The target is a sialidase-like protein from Clostridium perfringens.

Target sequence: MEAGKLIKEDYTIESWTVFEEALNHAKDLNNDIEATKEGVDEATVRLKEAMNSLEKVNNEGEIVIGPVNNFEASEIAKKNVTVTWSAPESTKGLEGYVLYRDGKKVAEIGAEETSYKFKGLSRHTIYNFKIAAKYSNGELSKKESITLRTAR

Starting binder: HEEEEEEARARYERQIASFEEALQLLESMLASAEQEPDSAYTRRHKRQLRRAMRIARRNIRRARA

A model of the two together, with the target as the first chain:
Amino acid sequence: MEAGKLIKEDYTIESWTVFEEALNHAKDLNNDIEATKEGVDEATVRLKEAMNSLEKVNNEGEIVIGPVNNFEASEIAKKNVTVTWSAPESTKGLEGYVLYRDGKKVAEIGAEETSYKFKGLSRHTIYNFKIAAKYSNGELSKKESITLRTAR
Amino acid sequence: HEEEEEEARARYERQIASFEEALQLLESMLASAEQEPDSAYTRRHKRQLRRAMRIARRNIRRARA
């Protein structure tokens, strides 16, 4: 079971190289006492984008749809619920996420997001929340679901 | 079979190390940014750092799952 985890896919050489270069650049600036704030901010954004754009080699260009991981509530308030999740295993073609409240779509957000706050809720009320990943081939993943009660 | 698993494990460990290094760097940068005066620029910068950290943590979790 655990031994099989060593079969994980490598990243494409191109995407991994971009990530490594961004990481090394950020390290150099972090150690440079003359680095400007703008330079450090630029390096941060570059590193974030590189990590988010890492592309796994899974089956030679085929989009593999998959559900989000670890969909859970991180904060449950009286009139708001904040949820968090992790991106699907395969992100090729991932365009974003669709959020549902009690079966009704309430938002579409970008692929870079891993958190969403449901607002305008009633206190001490049971809600069902769902999330699906949306891919460029028009497919939606299986919906992940949680059901909870807002705070008093 | 075992040789292939050994090579895959080595790649896996290198990937994990790189993600952990990125996370540690971002944490250091965030700590430094938190010492700066509050401004629209500083708030935006910290948001980007936190977003980058979430991505790094995700990558580490997936690699270890």

All structures and effects on binding described here came from computational prediction, not from experiments at the bench.

The first mutant, R51Q, was predicted to be neutral for binding. The arginine, on the binder's second helix, had only grazed the target's K48. Glutamine removed a positive charge near that lysine and hydrogen bonded to it, but the new bond brought no clear advantage, and the starting design remained the running best.

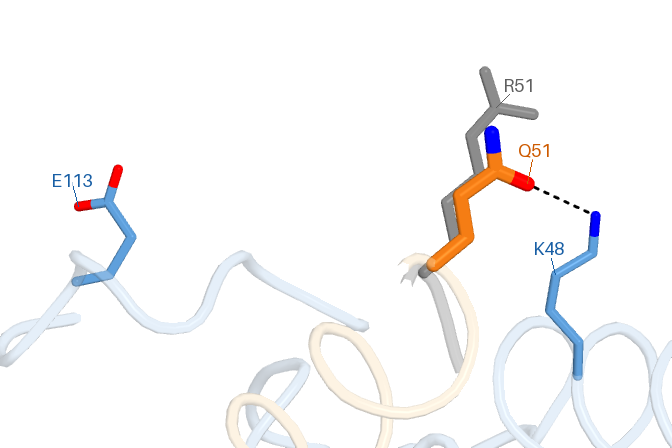
R51Q near the target's K48 and E113, with the old side chain in gray, the new one in orange and target residues in blue. Only one of the repeated predictions is pictured each time, with dashes for its possible hydrogen bonds; a bond that most other predictions lack is treated as absent in the text.

L26K fell far short of the running best in the predictions. The leucine, on the binder's first helix, had rested against the target's L47, and with lysine there the model could not place the binder reliably. The likely problem was a charge in a greasy spot, where it would shed water and get little in return.

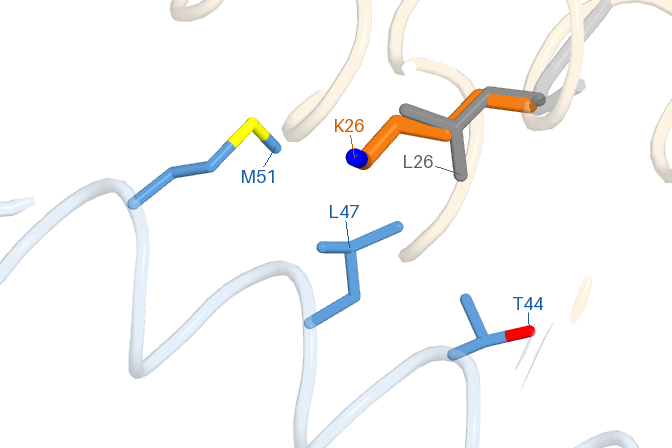
L26K laid onto the earlier design's pose, with the target's T44, L47 and M51.

With F19V, the binder was expected to bind less strongly. Its phenylalanine had reached across the target's Y11, W16, F19 and L54, whereas valine kept only W16 and F19. Both side chains are hydrophobic, so the difference probably lay in size and shape, with valine too short to cover this largely aromatic patch.

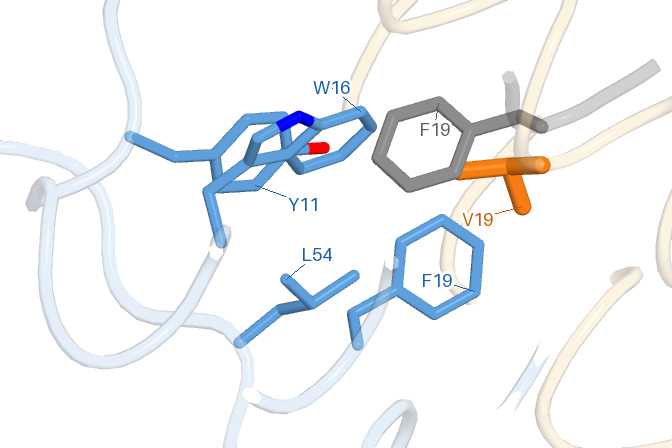
F19V with the target's Y11, W16, F19 and L54.

E5D/L25M made predicted binding weaker. Binder position 5 had no lasting contact with the target in either form. At position 25, leucine had lain against the target's A26, K27 and N30, and methionine let go of N30. The binder's A22 also lost touch with the target's F19. The flexible methionine may have fitted less snugly, though aspartate is also a poorer helix former than glutamate, and the two changes were not tested separately.

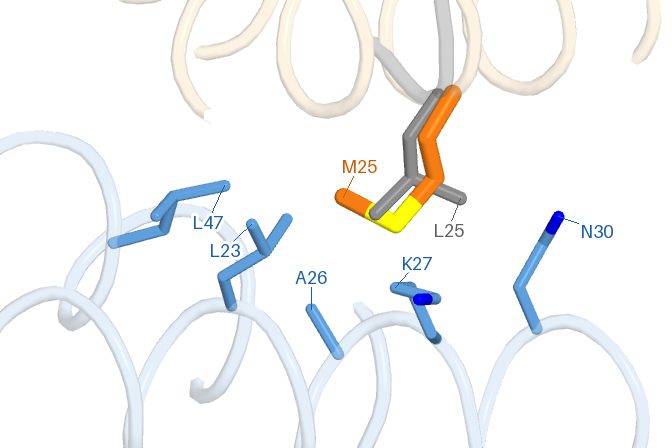
L25M with the target's L23, A26, K27, N30 and L47.

The computed effect of H45F/R61A on affinity was detrimental. The histidine, on the binder's second helix, had touched the target's V40 and D41 and hydrogen bonded to D41. Phenylalanine lay against D41 and T44 instead, and its ring could not supply that bond. Position 61 made no consistent contact before or after, so the histidine's loss was the more obvious suspect, although the pairing left that unproven.

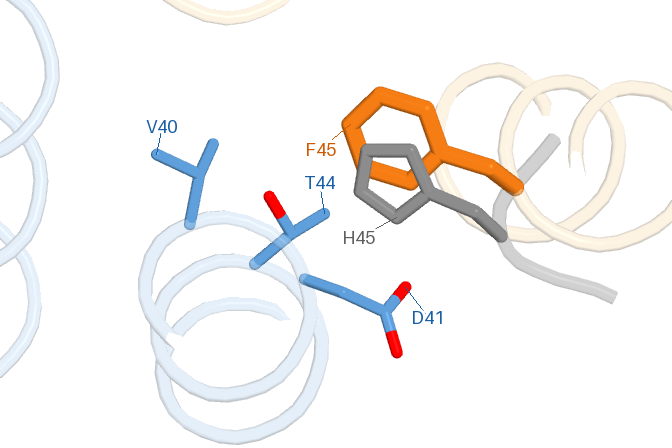
H45F with the target's V40, D41 and T44.

L25I moved predicted binding neither up nor down. Isoleucine kept leucine's contacts with the target's A26, K27 and N30, suggesting that either branched hydrophobic side chain suited the spot. Nearby, the binder's S28 gained a hydrogen bond to the target's N30 and its M29 reached the target's V40, without enough benefit to displace the running best.

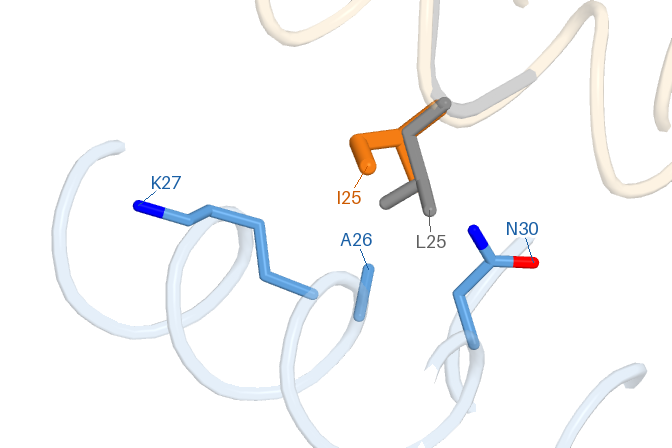
L25I with the target's A26, K27 and N30, the old binder laid onto the new pose.

E21W/A65D looked highly detrimental to binding in the model. The binder's E21 had leaned on the target's K27 and formed a salt bridge with it, while A65, at the binder's tip, had no regular partner. The mutant yielded no trustworthy bound structure. Trading a complementary charge for a bulky indole ring was a plausible cause, but a contribution from A65D could not be excluded.

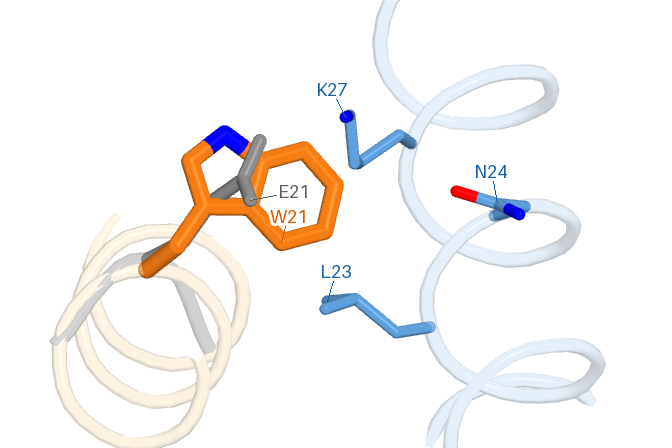
E21W laid onto the earlier design's pose, with the target's L23, N24 and K27.

A22F underperformed the running best by a wide predicted margin. The alanine, on the binder's first helix, had sat against the target's F19, and with phenylalanine the model found no convincing way to dock the binder. There was probably room for a methyl group but not for a ring, however well the hydrophobic chemistry matched.

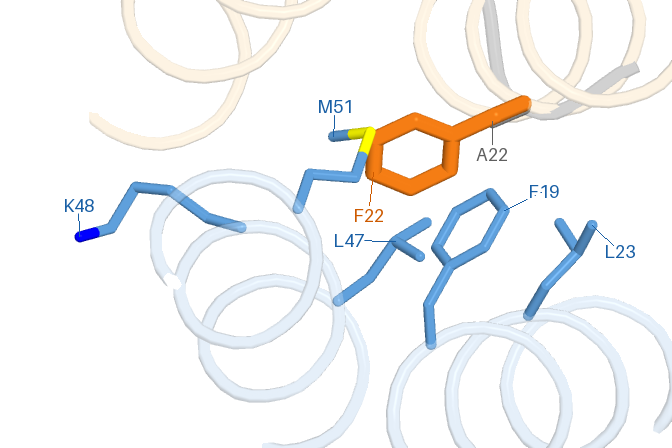
A22F laid onto the earlier design's pose, with the target's F19, L23, L47, K48 and M51.

Given Q48N, the binder was predicted to hold the target more strongly. The glutamine, on the binder's second helix, had touched the target's V45. Asparagine kept that contact and added a hydrogen bond to the target's D41, the aspartate already engaged by the binder's H45. Shortening the side chain by one carbon apparently put the same amide group in a better place. This mutant became the running best.

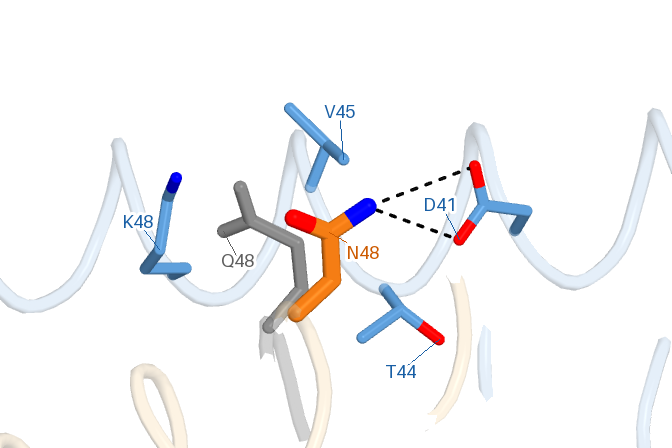
Q48N with the target's D41, T44, V45 and K48.

R58S weakened modelled binding. In the running best, this arginine near the end of the binder's second helix had hydrogen bonded to the target's N52. Serine, presumably too short to bridge the gap, made no lasting contact. A new contact between the binder's M29 and the target's N30 did not make up the difference.

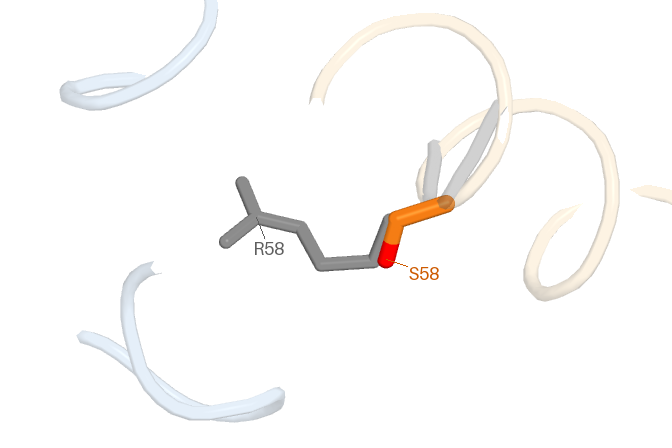
R58S, with the old binder laid onto the new pose and no target residue close enough to draw.

The expected effect of Y41F/N59L on affinity was beneficial. At the start of the binder's second helix, tyrosine had touched the target's K37 and D41 and hydrogen bonded to the backbone of K37. Phenylalanine gave up that bond but lay along K37, E38 and D41. Toward the other end, the binder's N59 had hydrogen bonded to the backbone of the target's M51, and leucine instead nestled against M51 and L54.

Elsewhere, the binder's M29 settled against the target's A26, N30 and V40. The binder's R11 lost its salt bridge to the target's D10, and its R51 no longer sat close to the like charge of the target's K48. Broader nonpolar contact may have outweighed the lost polar bonds, but neither change could be credited alone. Both joined Q48N in the new running best.

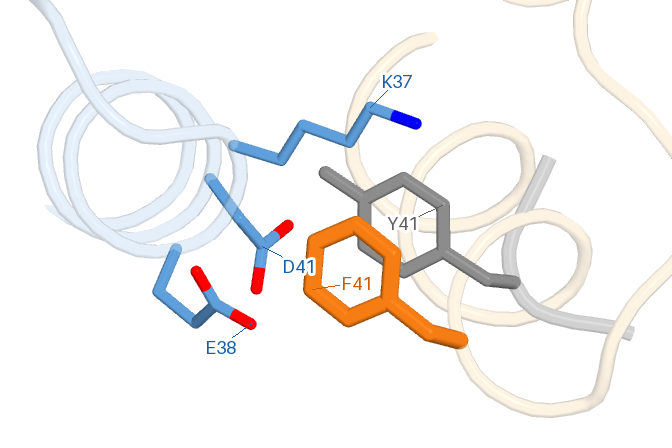
Y41F with the target's K37, E38 and D41.

A52G shifted predicted binding in neither direction. The binder's alanine had rested on the target's K48, while glycine only brushed K48 and M51, and the binder's R51 came close to that lysine again. The methyl group seemed dispensable, even though glycine tends to destabilize helices. The change was not kept.

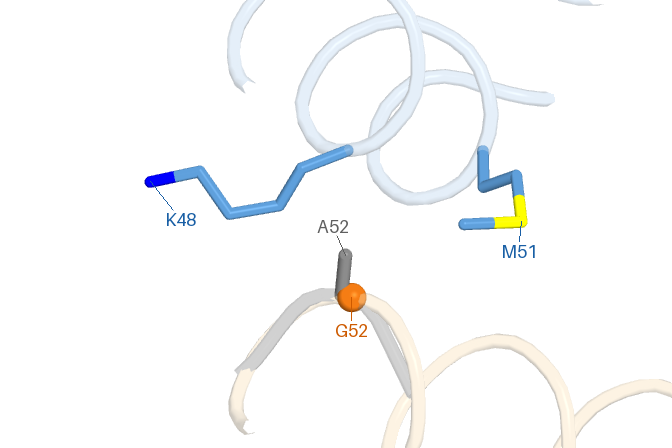
A52G with the target's K48 and M51, the old binder laid onto the new pose.

E2N was likely neutral for binding, according to the model. Neither side chain at this position, near the binder's N-terminus, engaged the target consistently. The salt bridge between the binder's R11 and the target's D10 returned without a clear gain, hinting that it mattered little.

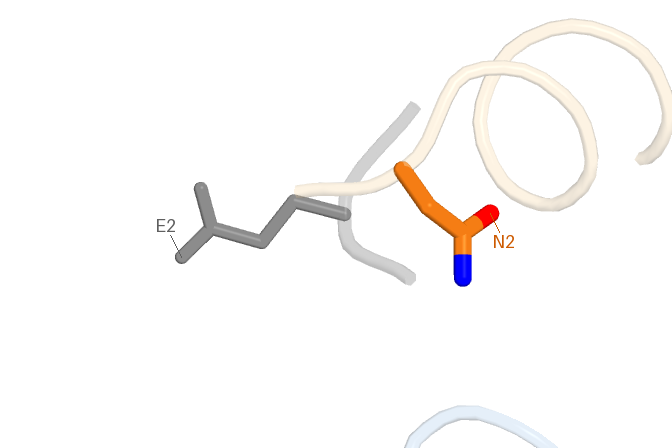
E2N, with the old binder laid onto the new pose and no target residue close enough to draw.

Combined, E2N/A52G performed like the running best in the predictions. Binder position 2 again stayed out of the interface, glycine only skimmed the target's K48 and M51, and the binder's R51 again approached K48. The pair behaved much as each change had alone.

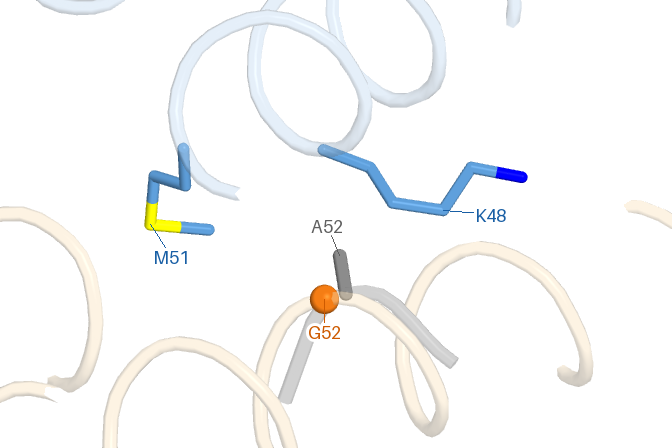
A52G in the E2N/A52G mutant, with the target's K48 and M51.

With R51Q/A52G, the binder was expected to bind about as strongly as the running best. Glutamine replaced arginine's glancing contact with a hydrogen bond to the target's K48, and the binder's N48 bonded to that lysine too. Glycine, unlike alanine, made only faint contact with the target's K48 and M51. Such bonds may have been worth little because water also satisfies a lysine well.

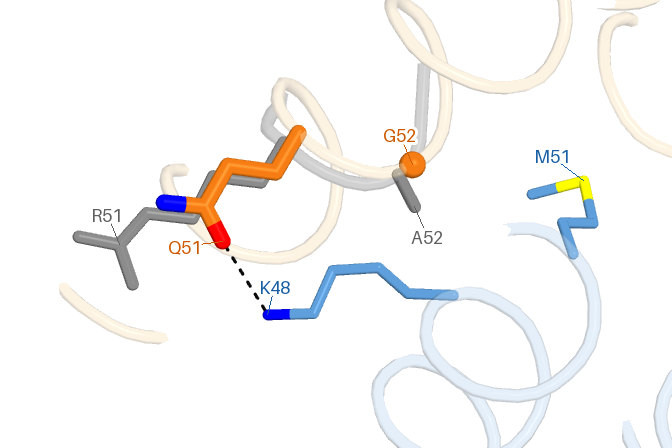
R51Q/A52G with the target's K48 and M51.

A56S left predicted binding essentially unchanged. The alanine, on the binder's second helix, had sat against the target's M51, and serine loosened that contact, while the binder's R11 regained its salt bridge to the target's D10. A small polar side chain was apparently tolerated here, but offered no reason to keep it.

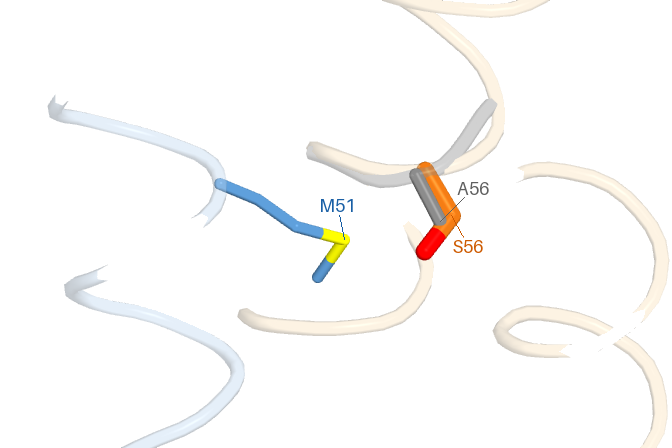
A56S with the target's M51, the old binder laid onto the new pose.

For Q15R/R51Q, no appreciable effect on affinity was expected. On the binder's first helix, arginine preserved glutamine's contacts with the target's Y11 and W16 and added a salt bridge to D10. At binder position 51, glutamine once more hydrogen bonded to the target's K48, which arginine had hardly reached. The contacts looked favorable and did not explain the lack of improvement.

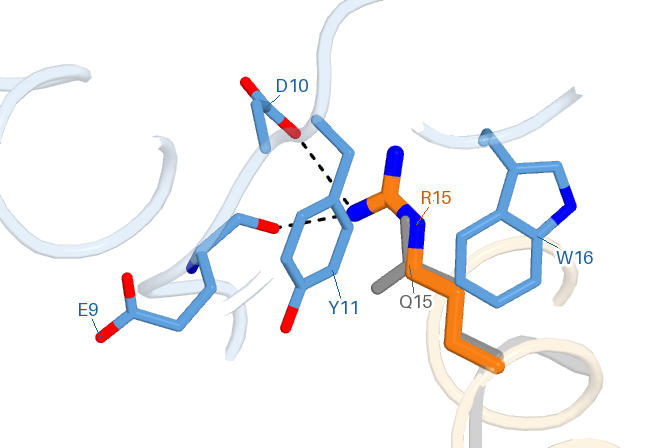
Q15R with the target's E9, D10, Y11 and W16, the old binder laid onto the new pose.

The best design overall carried Y41F/Q48N/N59L. It was predicted to bind far better than the starting design, and its interface was modelled with confidence.

Final binder: HEEEEEEARARYERQIASFEEALQLLESMLASAEQEPDSAFTRRHKRNLRRAMRIARRLIRRARA

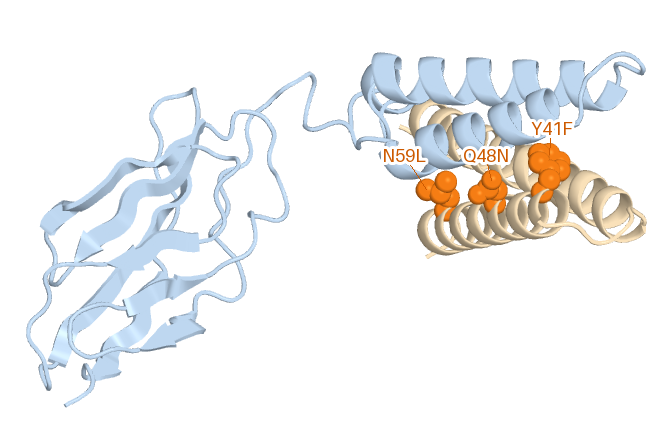
The whole final complex, with the target in pale blue, the binder in pale orange and the side chains that differ from the start as orange spheres.

For this target, the predictions favored a hydrophobic center with carefully matched side chains on the binder's first helix. That meant a large aromatic at 19 to span the target's Y11, W16, F19 and L54, a small residue at 22 against the target's F19, leucine or isoleucine at 25, and leucine at 26 against the target's L47. On the second helix, they favored phenylalanine at 41 together with leucine at 59, covering the target's K37 and E38 at one end and M51 and L54 at the other.

Among polar contacts, the predictions favored the binder's N48 bonding to the target's D41 and its R58 reaching the target's N52. Keeping the binder's H45 beside the target's D41 and its E21 beside the target's K27 also looked prudent, though that evidence came from paired changes. The clearest things to avoid were bulk at binder position 22, a positive charge at 26, and short side chains at 19 or 58. Binder positions 2, 15, 51, 52 and 56 tolerated the changes tried, and extra polar bonds to the target's D10 or K48 brought no clear predicted gain.